# Nanobody design against a ribonuclease HI family protein

The target was a ribonuclease HI family protein from a Chloroflexota bacterium. The site lay across several strands and the neighbouring helices, offering exposed backbone alongside hydrophobic and charged side chains.

Target sequence: MTGKRLTIRSDGASLGNPGPAAIGVVVEDESGRAVAEIWRRIGEATGNRAEYLALIAGLEQAAKFGAESVNLKLDSQLIVRQLKGEYKSRELKPLYEQALRLLKRFTFFTIEHVSSRDNRIAHALAKRALRRRY

Starting nanobody (VHH) sequence: QVQLQESGGGLVQPGGSLRLSCAASGRTFTILQASWFRQAPGKEREFVATANGEVGLTFYADSVQGRFTVSRDNAKNTVYLQMNSLKPEDTAVYYCAILVRGPTKLQSPYWGQGTQVTVSS

A model of the two together, with the target as the first chain:
């Protein structure tokens, strides 16, 4: 099946800069139904690195589902601006390049900044992973 | 509905140039993104270039970087792929794909029928 359009909501959380970190991701179909939820600890990371790793996990899952298009909904203004070419960071460059390589595999993509309030499910998944077994 | 018509393909010698056009027609819409893909016989469709106006990004496949340029004429609702320094390995059917926003703000993808590009001596 091709022609799938999936929405990726992602959030990374870190308890320090760097510190224990985790990701939370929801992949939704066109009706808004979750078709995948990802949550796990990712070791030590800064908040910005955790945000990128969450996004990358969502993109990899959408590619595994054979999506032709992805809509990205992120509550990190920094990452949104970097993906739009409005800001650069040497420390985040490898993750930025990885995200771009994944985006090239889709026919279309959109990138939208959403408020933390509107990203609560992804946020809750990341926090859940931080609480589990530590 | 939106309809796409690709044109500009043909036979060209190595080192030559072609400009592909992808003209969109239909009821009121705004083009948000345009992408070019190609498929050679017996191979999978591969990405060539994207102009994503929503995020202000243009990407190219490594194999065409520096040789191909994507552009848009919003007044004509047309997307172009300028292909310079063509090589035999560029031989393929080239497809235009666009994402549009209609009056209800729904986003809809459309694919063209493809245009043949043949690079041969």
């Amino acid at each position: 099946m091709t022609g799938k359009r999936l929405t990726i909501r992602s959030d990374g959380a870190s308890l320090g800069n760097p510190g224990p970190a985790a990701i939370g991701v929801v992949v939704e179909d066109e009706s808004g139904r979750a078709v995948a939820e990802i949550w796990r600890r990712i070791g030590e990371a800064t908040g910005n690195r955790a945000e990128y790793l969450a996004l990358i996990a969502g993109l990899e899952q959408a590619a595994k589902f054979g999506a032709e298009s992805v809509n990205l909904k992120l509550d990190s203004q920094l990452i949104v601006r970097q993906l739009k070419g409005e800001y650069k960071s040497r420390e985040l460059k490898p993750l930025y390049e990885q995200a771009l390589r994944l985006l090239k595999r889709f026919t279309f993509f959109t990138i939208e900044h959403v408020s933390s309030r509107d990203n609560r499910i992804a946020h809750a998944l990341a926090k859940r992973a931080l609480r589990r077994r530590y | 509905q939106v309809q796409l018509q690709e044109s500009g393909g043909g036979l060209v010698q190595p080192g030559g140039s072609l400009r592909l056009s992808c003209a969109a027609s239909g009821r009121t819409f705004t083009i948000l993104q345009a992408s070019w893909f190609r498929q050679a016989p017996g191979k999978e469709r591969e990405f060539v270039a994207t102009a994503n106006g929503e995020v202000g990004l243009t990407f190219y496949a490594d194999s065409v970087q520096g040789r191909f340029t994507v552009s848009r004429d919003n007044a004509k609702n047309t997307v172009y792929l300028q292909m310079n320094s063509l090589k035999p390995e560029d031989t393929a059917v080239y497809y235009c794909a666009i994402l549009v926003r209609g009056p209800t703000k729904l986003q809809s993808p459309y694919w063209g029928q493809g245009t043949q590009v043949t690079v041969s001596s």

All structures and binding outcomes here were computed rather than measured. Numbering is sequential along each chain and follows no antibody scheme.

In the starting model, the binder's Gln33 and Asn52 hydrogen-bonded to the backbone of target Phe109, and its Ser35 to that of target Thr107. Binder Gln33, Leu99 and Pro109 surrounded target Phe108, while CDR2 reached over to the target's helical Leu83, Lys84 and Lys104.

1. The model suggested that Q33L/L57I left affinity far lower than at the start. The variant could not be placed reliably, so I could read only the old contacts: Gln33 in CDR1 had bonded to the backbone of target Phe109, and Leu57 in CDR2 had rested against target Leu83 and Lys84. A leucine side chain cannot make that hydrogen bond, a plausible cause, although neither edit was tested alone. The starting design was kept.

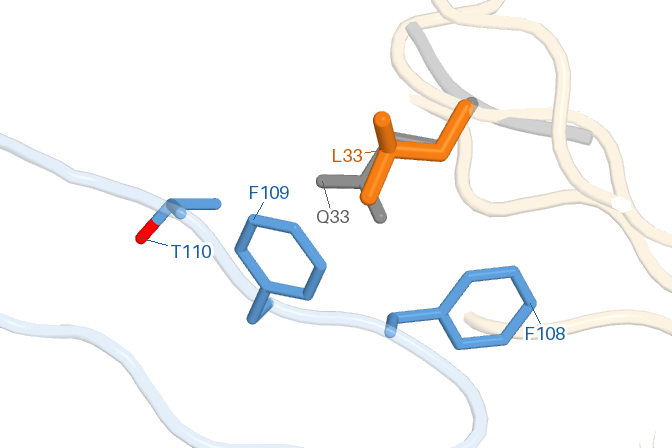
Q33L laid onto the earlier pose near target Phe108, Phe109 and Thr110, with the old side chain gray, the new one orange and target residues blue. In every panel, a dashed line is a polar contact in that particular model; the text counts only contacts that most of the models share.

2. Carrying L32V/F59E/L106P/S108P, the nanobody was predicted to bind more strongly, and became the best design so far. In CDR2, Phe59 had leaned on target Lys104 and Phe109; glutamate kept the lysine contact and added a salt bridge to it. The other three positions had lacked steady contacts. Now Pro106 in CDR3 met target Asn71, binder Pro108 grazed target Arg5, and binder Val32 brushed target Phe109 and Thr110. Charge pairing and a stiffer CDR3 may both have helped, but the whole pose also shifted, giving binder Gln33 and Glu54 new bonds to the target backbone.

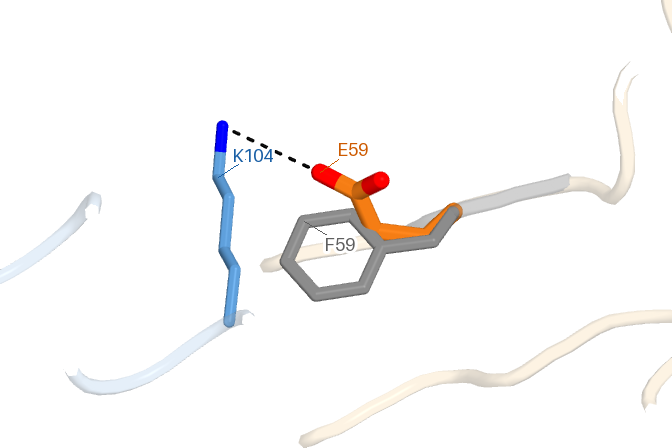
F59E beside target Lys104, with the old binder laid onto the new pose.

3. The computed effect of E54Q/V55I/L57M, all in CDR2, was improved engagement, and the edits were carried forward. Binder Gln54 preserved the glutamate's hydrogen bond to the backbone of target Ile111, so that bond needed no charge. Binder Ile55 retained valine's contacts with target Leu83 and Phe109 but not Leu100, while Met57 added target Phe109 to leucine's contact with Lys104. The flexible methionine may have fitted this largely hydrophobic patch better, though its share could not be separated.

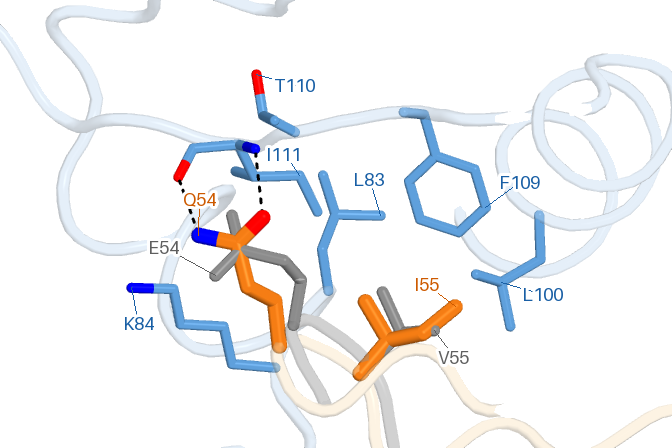
E54Q/V55I among target Leu83, Lys84, Leu100, Phe109, Thr110 and Ile111.

4. Q107D/P108I left modelled affinity far below that of the best design so far, and was dropped. In CDR3, Asp107 formed a salt bridge with target Arg5, which glutamine had only skimmed, but Ile108 lost proline's contact with that arginine. Binder Gln33 also lost its bond to the backbone of target Thr107. The new charge pair apparently could not make up for these losses, or for freeing a loop that proline had restrained.

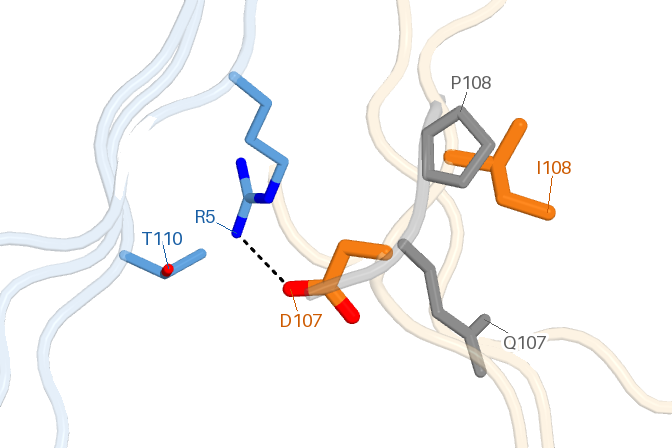
Q107D/P108I with target Arg5 and Thr110.

5. With K105G alone, the nanobody was expected to be a stronger binder, and the edit was kept. Lys105 in CDR3 had made no lasting contact, and glycine only just reached target Glu112. The gains lay nearby: binder Arg101 formed a salt bridge with that glutamate, and binder Pro106 settled against target Thr110. I inferred that glycine's small size or backbone freedom let the loop sit closer to the strand.

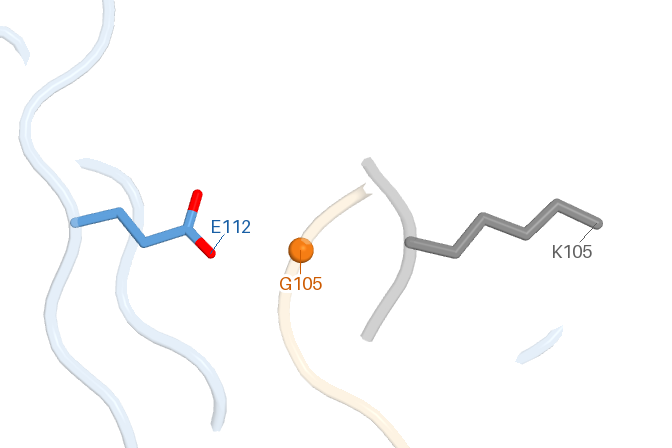
K105G near target Glu112, with the old binder laid onto the new pose.

6. N52W/G53W improved predicted engagement and gave the new best design so far. In CDR2, Trp52 traded asparagine's hydrogen bond to the backbone of target Phe109 for packing against both that residue and target Lys104. Binder Met57 moved off those two and onto target Leu100. A broad indole suits a surface made of an aromatic ring and a lysine's aliphatic stem, which may explain the gain. Binder Trp53, like the glycine before it, found no steady partner, though an indirect contribution remained possible.

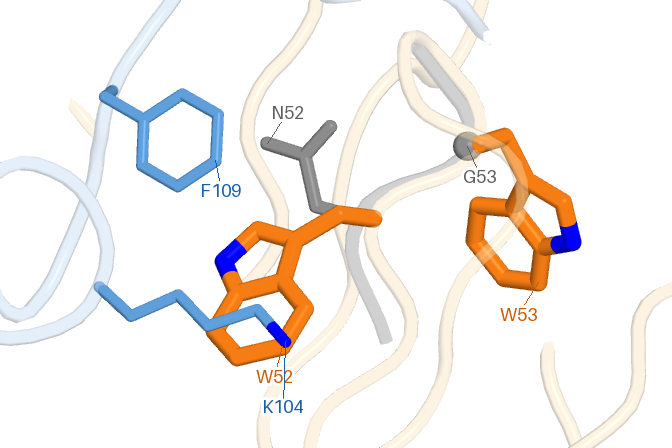
N52W/G53W with target Lys104 and Phe109.

7. The model indicated that P109Q lowered affinity, so the proline stayed. This CDR3 residue had lain against target Phe108, whereas glutamine made no stable contact. Binder Pro108 and Tyr110 picked up the ring, but binder Ala97 lost it and packing loosened elsewhere. As a single edit, this was good evidence that the position suited a compact, nonpolar ring better than a flexible amide.

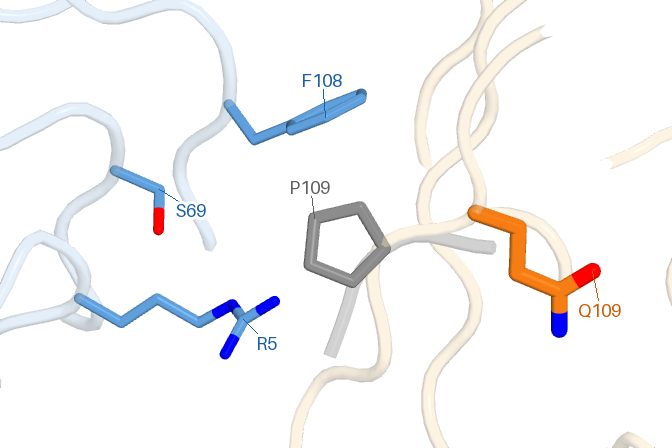
P109Q near target Arg5, Ser69 and Phe108.

8. Carrying S35P/T58A, the design was predicted to bind more tightly, and became the best design so far. Ser35 in CDR1 had by now been only in glancing contact with target Thr107; proline instead joined the nonpolar group around target Phe108. Position 58 in CDR2 had no persistent contact as threonine or alanine. The proline therefore offered the more visible explanation, without being isolated as the cause.

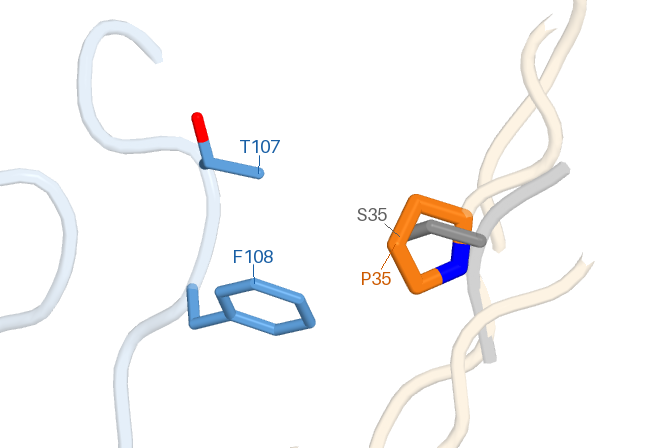
S35P beside target Thr107 and Phe108.

9. The computed effect of M57F/R101H was reduced engagement, and neither edit was retained. Phe57 in CDR2 kept methionine's contact with target Leu100 and added Lys104. In CDR3, however, His101 lost arginine's salt bridge to target Glu112 and found nothing in its place. Histidine is shorter and mostly uncharged, so the missing ion pair seemed the likelier reason.

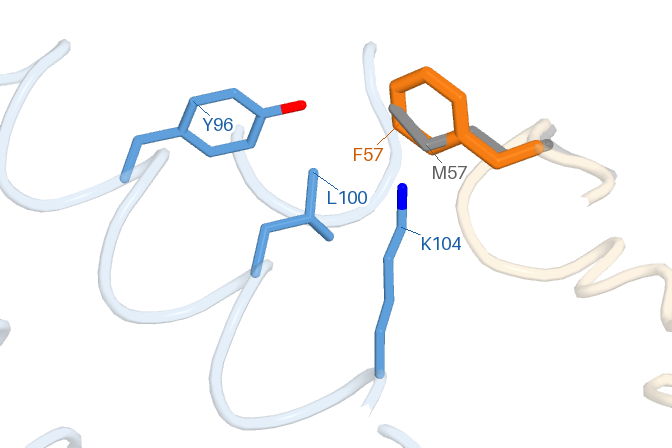
M57F with target Tyr96, Leu100 and Lys104.

10. According to the model, I55F/P109I left affinity much lower, and design 8 stood. Phe55 in CDR2 still touched target Phe109 but exchanged Leu83 for Lys84 and Ile111. Ile109 in CDR3 kept target Phe108 and reached Arg5, yet binder Pro106 came away from target Thr110, and binder Pro108 from Arg5. Both larger side chains found partners, so I suspected that their shapes disturbed the surrounding fit.

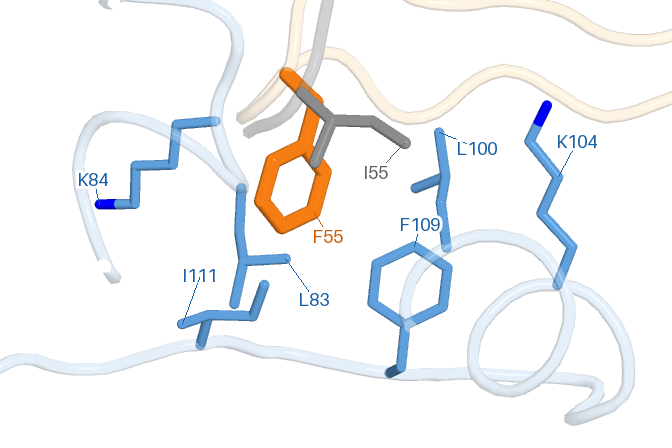
I55F among target Leu83, Lys84, Leu100, Lys104, Phe109 and Ile111.

11. With Q33T/P106L, the nanobody was expected to be a far weaker binder, and was set aside. No dependable pose emerged. Binder Gln33 had bridged the backbones of target Thr107 and Phe109, and binder Pro106 had covered target Thr110 and Glu112. Threonine is polar but probably too short to make the same bridge, and leucine lacks proline's backbone constraint. Either could have been responsible.

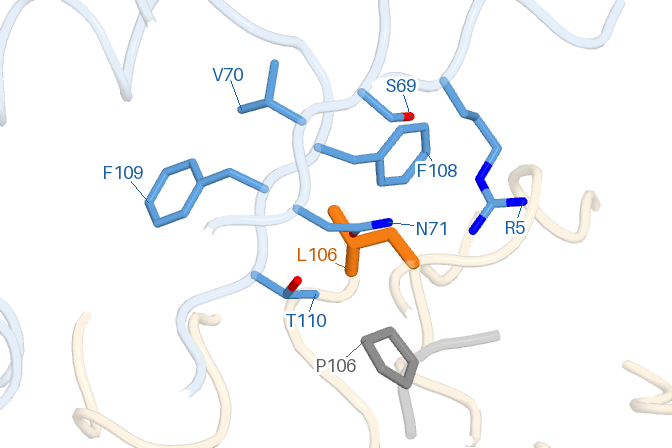
P106L laid onto the earlier pose, with target residues including Asn71, Phe108 and Thr110.

12. E59F/P108S, which restored two starting residues, sharply reduced predicted engagement and was discarded. Binder Phe59 still lay along target Lys104 but could not pair with its charge. Binder Ser108 hydrogen-bonded to target Arg5 in place of proline's packing. The result supported a role for at least one of these positions in the gain of design 2, without saying which.

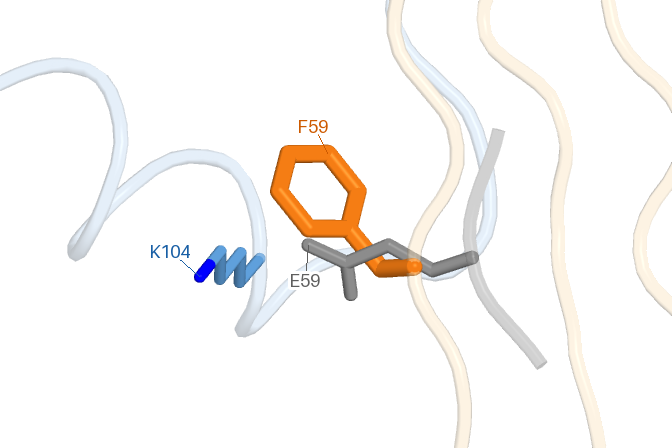
E59F beside target Lys104.

13. The model put affinity with P35R/I55L/A97S/P106T far below that of design 8, which remained the best design so far. Binder Arg35 kept target Phe108 and gained a bond to the backbone of Thr107, but Ser97 in CDR3 scarcely reached the ring that alanine had contacted. Binder Leu55 swapped target Leu83 for Leu100, and binder Thr106 lost target Glu112. Framework Phe37 and Trp111 lost contacts too. Polar or bulky groups may have disrupted the enclosure of target Phe108, though four simultaneous edits left the cause uncertain.

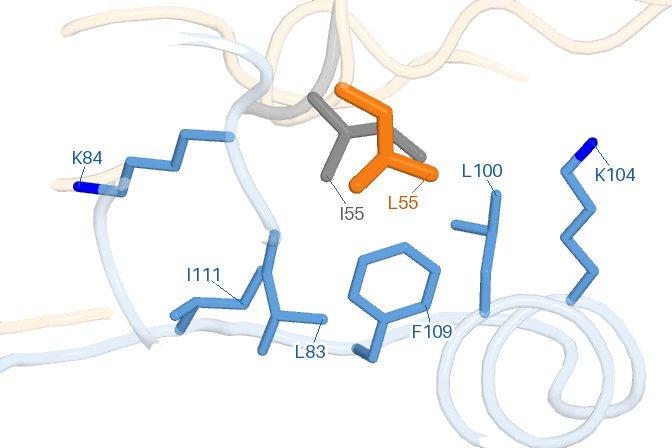
I55L among target Leu83, Lys84, Leu100, Lys104, Phe109 and Ile111.

14. Carrying I55T/L99M/R101F, the nanobody was predicted to bind much more weakly, and the edits were dropped. Its placement was too uncertain to yield new contacts. Previously, binder Ile55 had met target Leu83 and Phe109, binder Leu99 had spanned target Phe108 and Thr110, and binder Arg101 had paired with target Glu112. Adding polarity to the first, reshaping the second and removing the charge from the third may have compounded the damage.

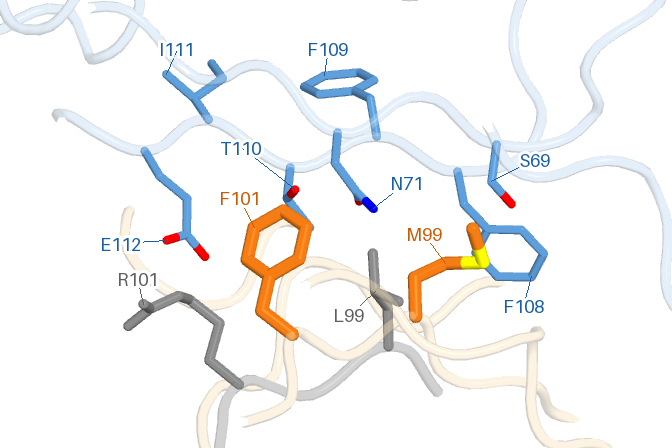
L99M/R101F laid onto the earlier pose, with target Ser69, Asn71 and Phe108 through Glu112.

15. The computed effect of I55V/R101A was reduced engagement, so design 8 was again retained. Binder Val55 kept isoleucine's contacts with target Leu83 and Phe109 and added Leu100, whereas binder Ala101 lost the salt bridge to target Glu112. As in design 9, the arginine seemed the likelier loss. Both setbacks were smaller than that of design 14, suggesting that more than this salt bridge had been at stake there.

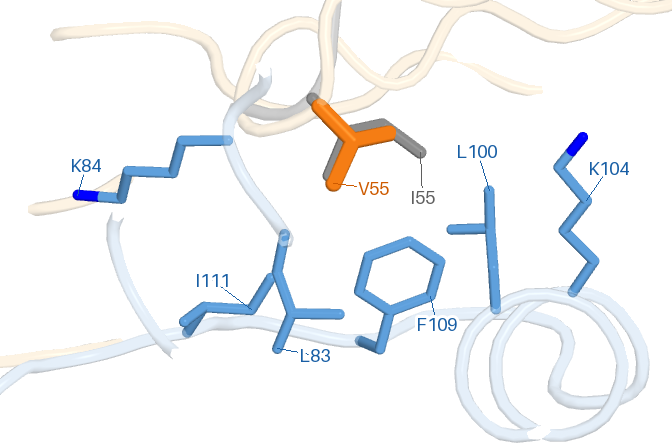
I55V among target Leu83, Lys84, Leu100, Lys104, Phe109 and Ile111.

16. The model suggested that V32K/L99Y left affinity far lower, and the pair was rejected. Val32 in CDR1 had only brushed target Thr110, while Leu99 in CDR3 had fitted against target Phe108 and Thr110. Tyrosine may have been too large, or lysine poorly accommodated at the rim, but without a trustworthy pose the contacts could not settle it.

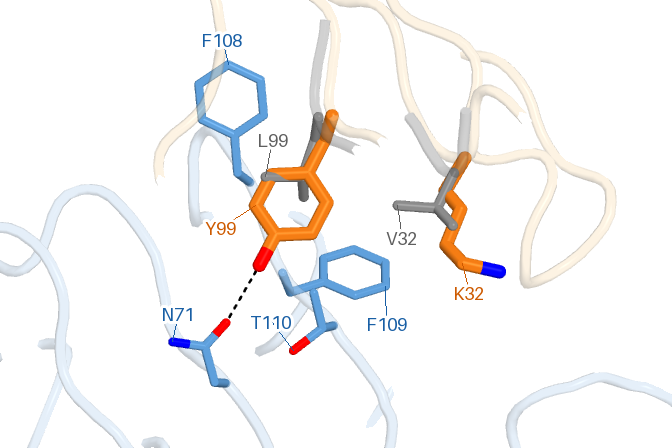
V32K/L99Y with target Asn71, Phe108, Phe109 and Thr110.

Design 8 was the best overall, with a confidently modelled interface and far better predicted binding than the start. It carried L32V/S35P/N52W/G53W/E54Q/V55I/L57M/T58A/F59E/K105G/L106P/S108P.

Final sequence: QVQLQESGGGLVQPGGSLRLSCAASGRTFTIVQAPWFRQAPGKEREFVATAWWQIGMAEYADSVQGRFTVSRDNAKNTVYLQMNSLKPEDTAVYYCAILVRGPTGPQPPYWGQGTQVTVSS

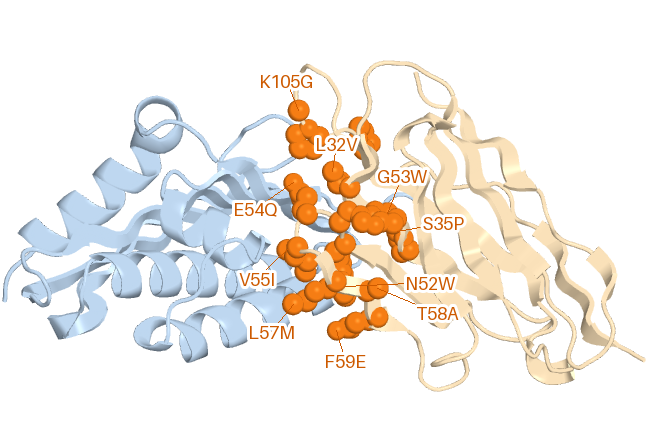
The final complex, with the target pale blue, the binder pale orange and side chains that differ from the start as orange spheres.

Against this target, the predictions favored a binder that followed the stretch from Thr107 to Glu112. Glutamines at binder positions 33 and 54 supplied hydrogen bonds to its backbone, while nonpolar binder residues Pro35, Ala97, Leu99, Pro109 and Trp111 enclosed target Phe108. Toward the helices, the preferred CDR2 placed an aromatic Trp52, a branched Ile55 and a flexible Met57 over the patch formed by target Leu83, Leu100, Lys104 and Phe109.

Around that core, the predictions favored an acid at binder position 59 for target Lys104 and an arginine at 101 for target Glu112, with CDR3 shaped by Gly105, Pro106 and Pro108. They disfavored glutamine at binder position 109 and, on the less certain evidence of combined edits, replacing Gln33 or Leu99, giving up either salt bridge or the CDR3 prolines, and crowding target Phe108 with polar or bulky groups. New hydrogen bonds and ion pairs were no guarantee of better predicted binding when existing packing was lost along the way.